Researcher: Charged side chains are costly to pull away from water, while oily ones favor burial. How does a nanobody grip a helical surface that mixes the two? Our target is region 4 of Sigma-70 from Salisediminibacterium.

The target sequence is: MKPDNYFKLKDELIPLLPEPEQSVYKTFRLVEKEFSTFHGSLIVYGRNAVQETADRLNMSEGEVKQFTLSASKKLQQMLRKNHLDS

The starting nanobody is: QVQLVESGGGLVQAGDSLRLSCAASGLTSGITVMGWFRQAPGREREFVASIFSSGSSIYGTDSVKGRFAISRDNAKNTMYLQMNSLKPEDTAVYYCAAVAKGRGGTYERYWGQGTQVTVSS

Computed backbone of the complex, before any changes:
Amino acid sequence: MKPDNYFKLKDELIPLLPEPEQSVYKTFRLVEKEFSTFHGSLIVYGRNAVQETADRLNMSEGEVKQFTLSASKKLQQMLRKNHLDS
Amino acid sequence: QVQLVESGGGLVQAGDSLRLSCAASGLTSGITVMGWFRQAPGREREFVASIFSSGSSIYGTDSVKGRFAISRDNAKNTMYLQMNSLKPEDTAVYYCAAVAKGRGGTYERYWGQGTQVTVSS
């Protein structure tokens, strides 16, 4: 699976995630797109997507890191199952 | 698909204040980030400030710190830059930029035409 297709497929599966992982991961991915599109970088003047996601959701950076990691692992597992089933 | 129109530029004296506005029109529902860049004669375009739909903002270092404040009104799709304690080195064309989700689901950056700010000593 090519890297860009991998992330597109992961994003399409986000609605299958339980909360709060669904909201956290969706917001994190949106913030990454905002940074890259507006600034051309994922780190801008010392600010990164975890920090902005935390502020936007009124969560700690630690919680955002935890939930994005958990969400990403679950999405990866879903993609593996879909690949094996096809 | 998004049109941006700046206003509020002009000629002022050092120490004065100006407030720039950037009004967005067209397919504005997908706008996520708005911000300002500026370009002085003979220099590269430089980032001034940006603001997310959440209200969180990022400022460029040194030249704007503590003097400029960015804000936005999401209901009006309008962004503002309050510029205080203006200095001759702030003289530049100020460009509004916005990021919005296009019809194909990709994010694109849009630019305004710019507004001239001139600060005389």

Modeller: It has to cover the oily groups without stranding the polar ones, and the starting design has no reliable predicted placement on the target. All structures and binding effects here are computed, and none has been tested by experiment. Numbering runs sequentially along each chain, with no antibody scheme. Substitutions are always in the binder, and each mutant is compared with the best design so far.

Researcher: Does T32Y+E108F confer improved recognition of the target?

Modeller: No, predicted recognition worsens. Aromatic rings replace a small polar side chain in CDR1 and an acid in CDR3. That offers more surface to bury, but the binder still finds no dependable position, so contacts cannot explain the decline.

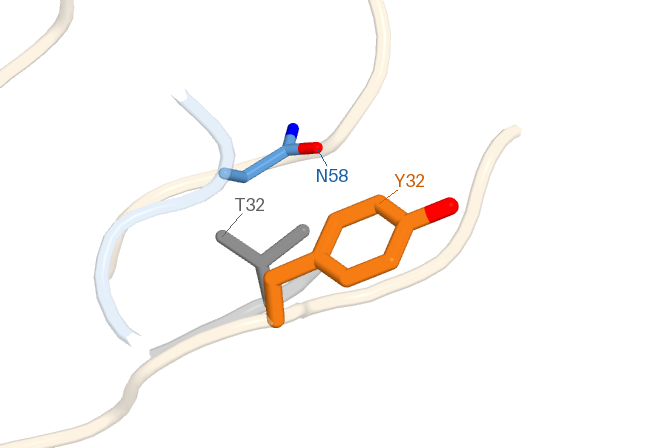
T32Y near target Asn58, with the old binder laid onto the new pose; in close-ups the old side chain is gray, the new one orange and the target blue. Only one of the repeated predictions is pictured each time, with dashes for its possible hydrogen bonds; the description keeps to bonds found in a majority of the models.

Researcher: I claim that S50Y+Y59H makes a better binder than the best design so far. Agree or disagree?

Modeller: Disagree; it is predicted to bind worse. In CDR2, a small serine becomes a bulky tyrosine, and a tyrosine becomes a smaller, more polar histidine. Neither residue has partners I can trust, before or after.

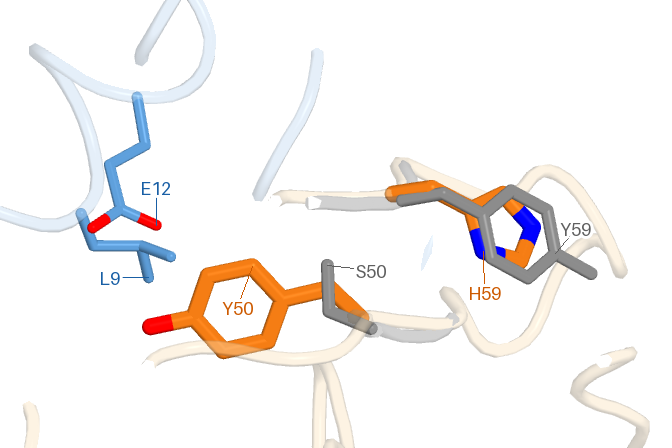
S50Y+Y59H with target Leu9 and Glu12, the old binder laid onto the new pose.

Researcher: Evaluate G35R+E108G: better binder, worse binder, or equivalent?

Modeller: A worse binder, by prediction. CDR1 gains a long, positive side chain, while CDR3 trades an acid for flexible glycine. Extra positive charge might seem suited to the target's acidic residues, but no convincing docked arrangement emerges.

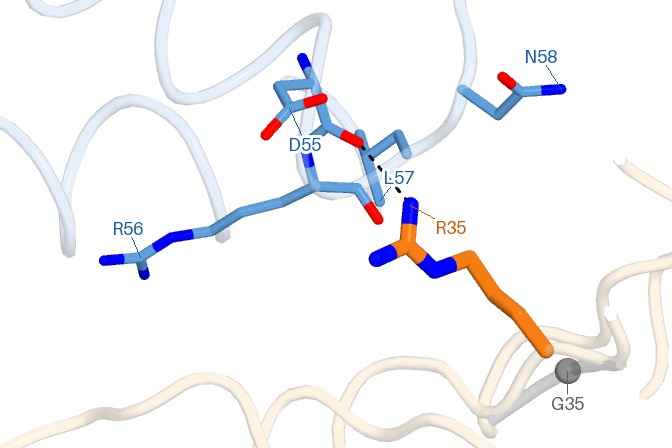
G35R with target Asp55, Arg56, Leu57 and Asn58, the old binder laid onto the new pose.

Researcher: Hypothetically, would V33N+R109Y make this binder worse at binding the target or better?

Modeller: Worse, the modelling suggests. A hydrophobic valine in CDR1 becomes a polar amide, and CDR3 swaps a positive charge for an aromatic ring. The placement stays uncertain, and I cannot separate the two effects.

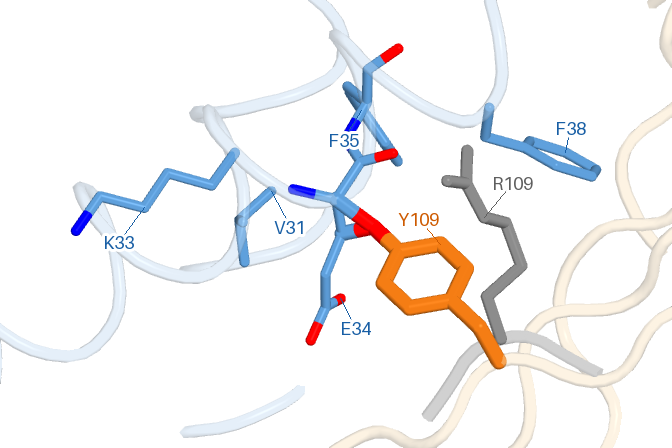
R109Y with target Val31, Lys33, Glu34, Phe35 and Phe38, the old binder laid onto the new pose.

Researcher: State whether V33Y+S50R is favourable or unfavourable for binding.

Modeller: Unfavourable, as computed. Both side chains grow considerably, to an aromatic in CDR1 and a cation in CDR2. Larger residues need room as well as partners, and without a settled complex I cannot tell whether they have either.

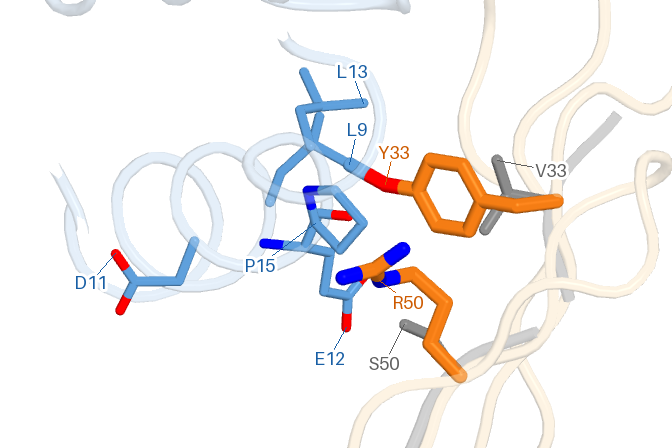
V33Y+S50R with target Leu9, Asp11, Glu12, Leu13 and Pro15, the old binder laid onto the new pose.

Researcher: Is the S50W+I58V mutant a weaker or stronger partner for the target?

Modeller: Weaker, it appears from the prediction. CDR2 gains a broad indole at position 50 and loses a carbon at 58, with the docking still unresolved. Tyrosine, arginine and tryptophan at 50 have all appeared in poorer mutants. That hints at a preference for something small, though each came with another substitution.

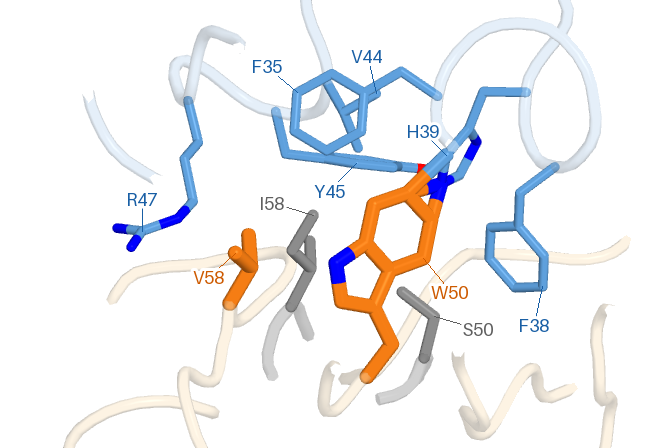
S50W+I58V with target Phe35, Phe38, His39, Val44, Tyr45 and Arg47.

Researcher: Does A97V+R109Y improve recognition?

Modeller: No, modelled recognition worsens. Within CDR3, alanine becomes branched valine and arginine again becomes tyrosine. Both poorer mutants carrying R109Y lose that positive charge, but neither isolates the loss or gives reliable contacts to interpret.

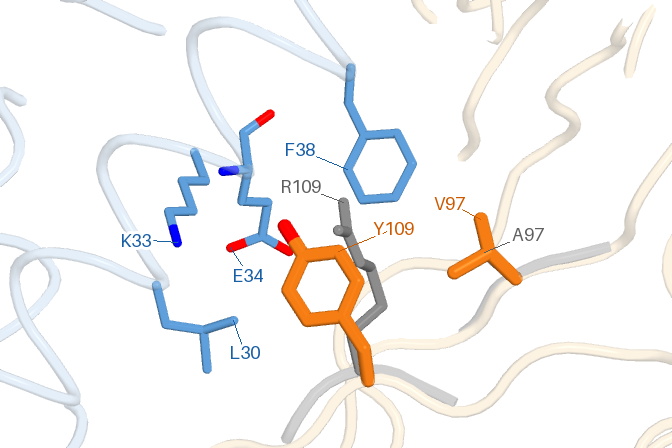
A97V+R109Y with target Leu30, Lys33, Glu34 and Phe38, the old binder laid onto the new pose.

Researcher: Suppose I say G35V+Y59T binds better than the best design so far. Do you agree?

Modeller: I disagree; it is expected to bind worse. Valine adds bulk and restricts the backbone at the CDR1 glycine, while threonine removes a ring from CDR2. The binder's position remains too doubtful to suggest a cause.

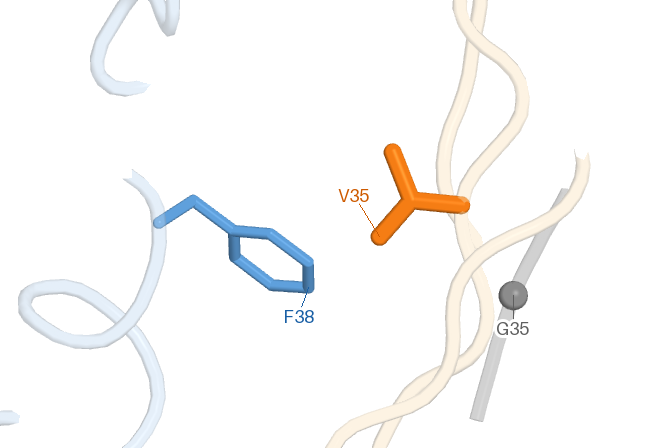
G35V with target Phe38.

Researcher: How do you rate F52Q+I58T: better, worse or equivalent?

Modeller: Worse, in the predictions. Two hydrophobic CDR2 residues become polar, exchanging oily surface for groups that can form hydrogen bonds. No trustworthy interface appears, so the result speaks only for the pair.

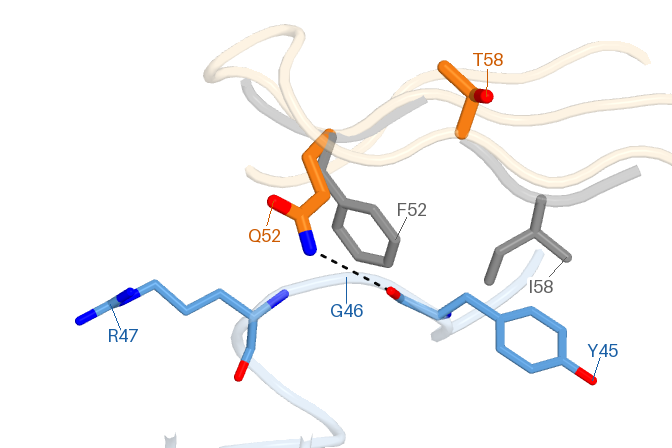
F52Q+I58T with target Tyr45, Gly46 and Arg47, the old binder laid onto the new pose.

Researcher: Would G35L+Y107F make binding worse or better?

Modeller: Worse, by the modelled estimate. Leucine adds a hydrophobic side chain in CDR1, and the CDR3 tyrosine keeps its ring but loses its hydroxyl. This greasier surface does not settle the binder anywhere, and the cause of the decline is unclear.

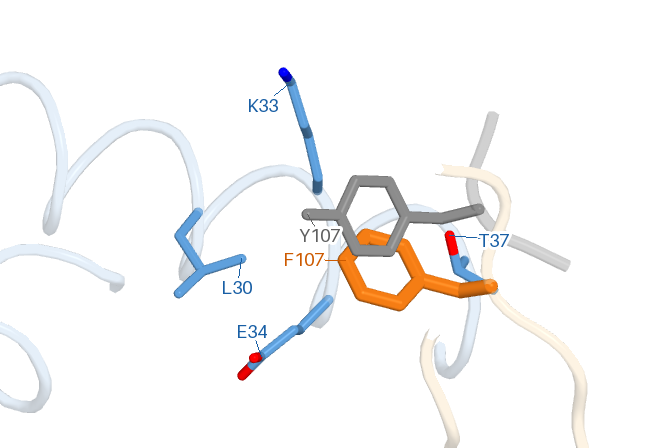
Y107F with target Leu30, Lys33, Glu34 and Thr37.

Researcher: Is V33F+Y107W favourable or unfavourable?

Modeller: It is predicted to be unfavourable. Valine grows to phenylalanine in CDR1, and tyrosine to tryptophan in CDR3. Large rings help when they fit a matching surface, and no such fit can be established here.

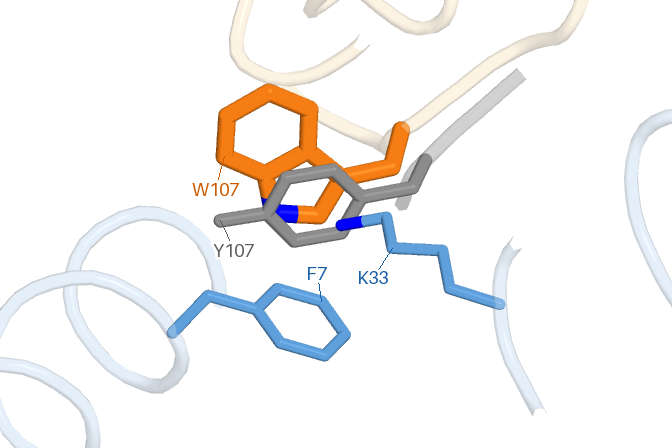
Y107W with target Phe7 and Lys33, the old binder laid onto the new pose.

Researcher: Does G35R+S54D give a weaker or stronger partner?

Modeller: Weaker, the calculation suggests. It adds a positive charge to CDR1 and a negative one to CDR2, again without a credible placement. Every mutant replacing binder Gly35 has fared worse, although always with a second substitution. The starting design is still the best design so far.

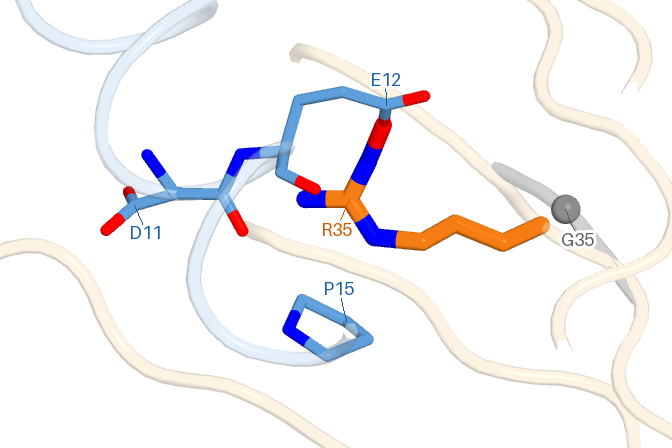
G35R with target Asp11, Glu12 and Pro15, the old binder laid onto the new pose.

Researcher: Does S57T+I58T confer improved recognition?

Modeller: Yes, predicted recognition improves greatly. The binder now adopts a definite position, with both CDR2 threonines meeting target Asn48. Thr57 makes a backbone hydrogen bond with it, while Thr58 hydrogen-bonds to it and rests against both it and target Tyr45.

Threonine offers a hydroxyl and a methyl, which plausibly suits an amide beside an aromatic ring. Still, I58T also appeared in the poorer mutant with F52Q, so it does not guarantee a gain, and neither substitution is tested alone. Both carry forward.

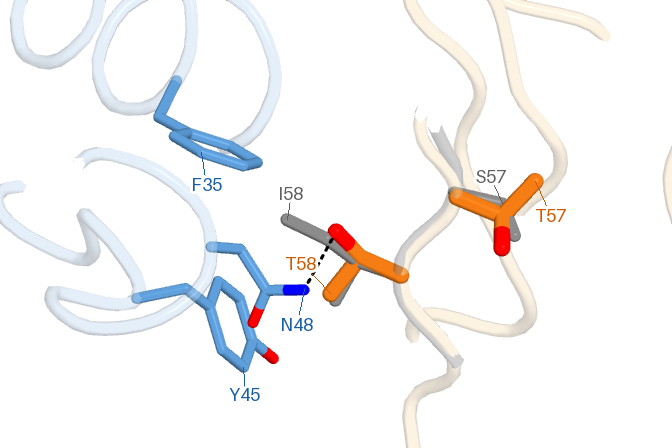
S57T+I58T with target Phe35, Tyr45 and Asn48, the old binder laid onto the new pose.

Researcher: My claim is that S56T+Y107L binds better than the best design so far. Agree or disagree?

Modeller: Agree, it is predicted to bind better. In CDR2, Ser56 already hydrogen-bonds to target Glu52 and Asp55. Thr56 keeps those bonds and adds close contact with target Asn48, Gln51 and Glu52. In CDR3, Leu107 lies against target Lys33, Glu34 and Thr37 as the tyrosine did, but gives up the hydrogen bond to Glu34.

That bond therefore seems dispensable in this pairing. Charged residues have carbon stems that a leucine can cover, and the threonine's methyl may tighten the fit. Either could drive the gain, and both are kept.

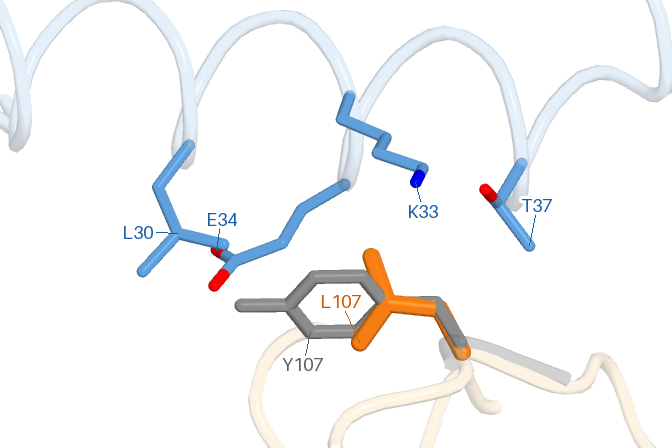
Y107L with target Leu30, Lys33, Glu34 and Thr37.

Researcher: Evaluate F52L+V99I: better, worse or equivalent?

Modeller: A far worse binder, as modelled. Beforehand, Phe52 in CDR2 touches target Val31, Glu34, Phe35 and Glu52, while Val99 in CDR3 sits against target Thr37 and Phe38. Afterwards the binder has no reliable placement at all.

Both substitutions preserve hydrophobic character, so shape is the likely issue. Leucine may not span what the flat ring did, or isoleucine may crowd its neighbors. The earlier decline with F52Q is consistent with a need for the ring, without proving it. Phe52 and Val99 stay.

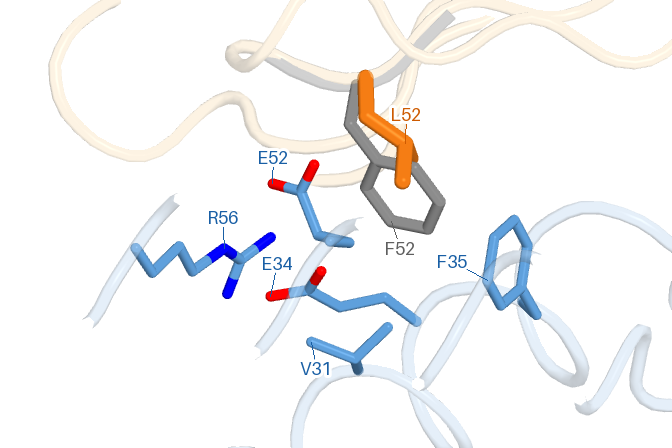
F52L with target Val31, Glu34, Phe35, Glu52 and Arg56.

Researcher: Hypothetically, would V33I+S54T make binding worse or better?

Modeller: Better, according to the prediction. In CDR1, Val33 contacts target Glu34 and Phe38, and the longer Ile33 reaches target Phe35 too. In CDR2, Thr54 retains the serine's hydrogen bond to target Glu52 and now also nestles against Glu52 and Asp55.

Each adds one carbon while preserving its chemistry, probably filling a little spare room, though I cannot divide the credit. Asparagine, tyrosine and phenylalanine at binder position 33 all appeared in poorer mutants, but with other partners and before the placement settled. Both new residues carry forward.

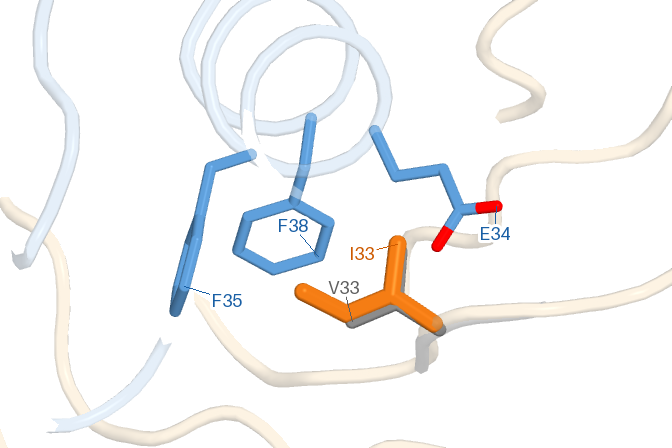
V33I with target Glu34, Phe35 and Phe38.

Researcher: State whether G30S+S53R is favourable or unfavourable.

Modeller: Neither; it looks neutral in the predictions. Position 30 in CDR1 and position 53 in CDR2 make no consistent contact with the target, before or after. The arginine finds no lasting acidic partner even though its neighbors engage target Glu52, which may be why it adds nothing. The pair is not kept.

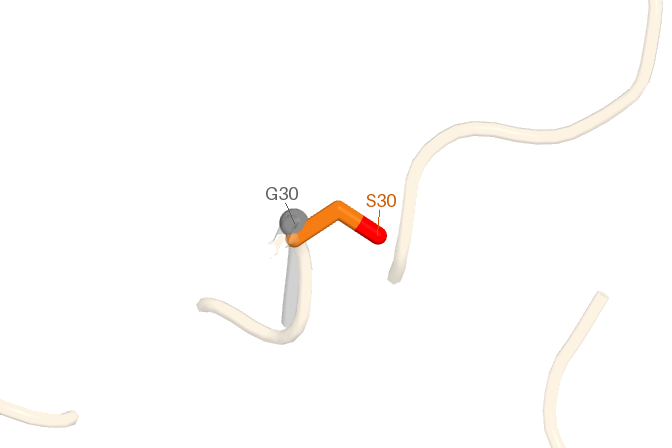
G30S, with no target residue close enough to be drawn.

Researcher: Which design is best overall?

Modeller: The one carrying V33I+S54T+S56T+S57T+I58T+Y107L. It is predicted to bind far better than the start, although its modelled interface is only moderately certain.

Its sequence is: QVQLVESGGGLVQAGDSLRLSCAASGLTSGITIMGWFRQAPGREREFVASIFSTGTTTYGTDSVKGRFAISRDNAKNTMYLQMNSLKPEDTAVYYCAAVAKGRGGTLERYWGQGTQVTVSS

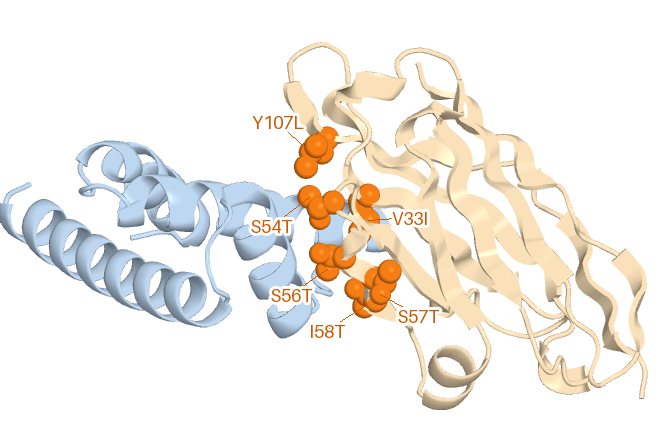
The whole final complex, target in pale blue and binder in pale orange, with side chains that differ from the start as orange spheres.

Researcher: What does this target want from a binder?

Modeller: The predictions favor a closely fitted, largely hydrophobic cradle around target Phe38. The binder supplies Ile33, Ser50, Ala97 and Val99, together with framework Phe37 and Phe47, the last also reaching target His39 and Tyr45. Binder Arg109 lies against the same ring and hydrogen-bonds to the backbone of target Phe38 and His39. Nearby, the predictions favor an aromatic at binder position 52 against target Val31 and Phe35, while binder Thr32 and Leu107 cover target Glu34.

Along the polar edge, they favor small hydroxyl-bearing residues in CDR2: Thr54 and Thr56 for target Glu52 and Asp55, and Thr57 and Thr58 for target Asn48.

They discourage bulky replacements at binder positions 33, 35 and 50, losing Arg109, and reshaping Phe52 and Val99 together, though all these cautions rest on paired substitutions. Charge added away from the contact surface shows no benefit. The predictions mostly favor modest changes that keep hydrogen-bonding groups in CDR2 and extend the packing around them.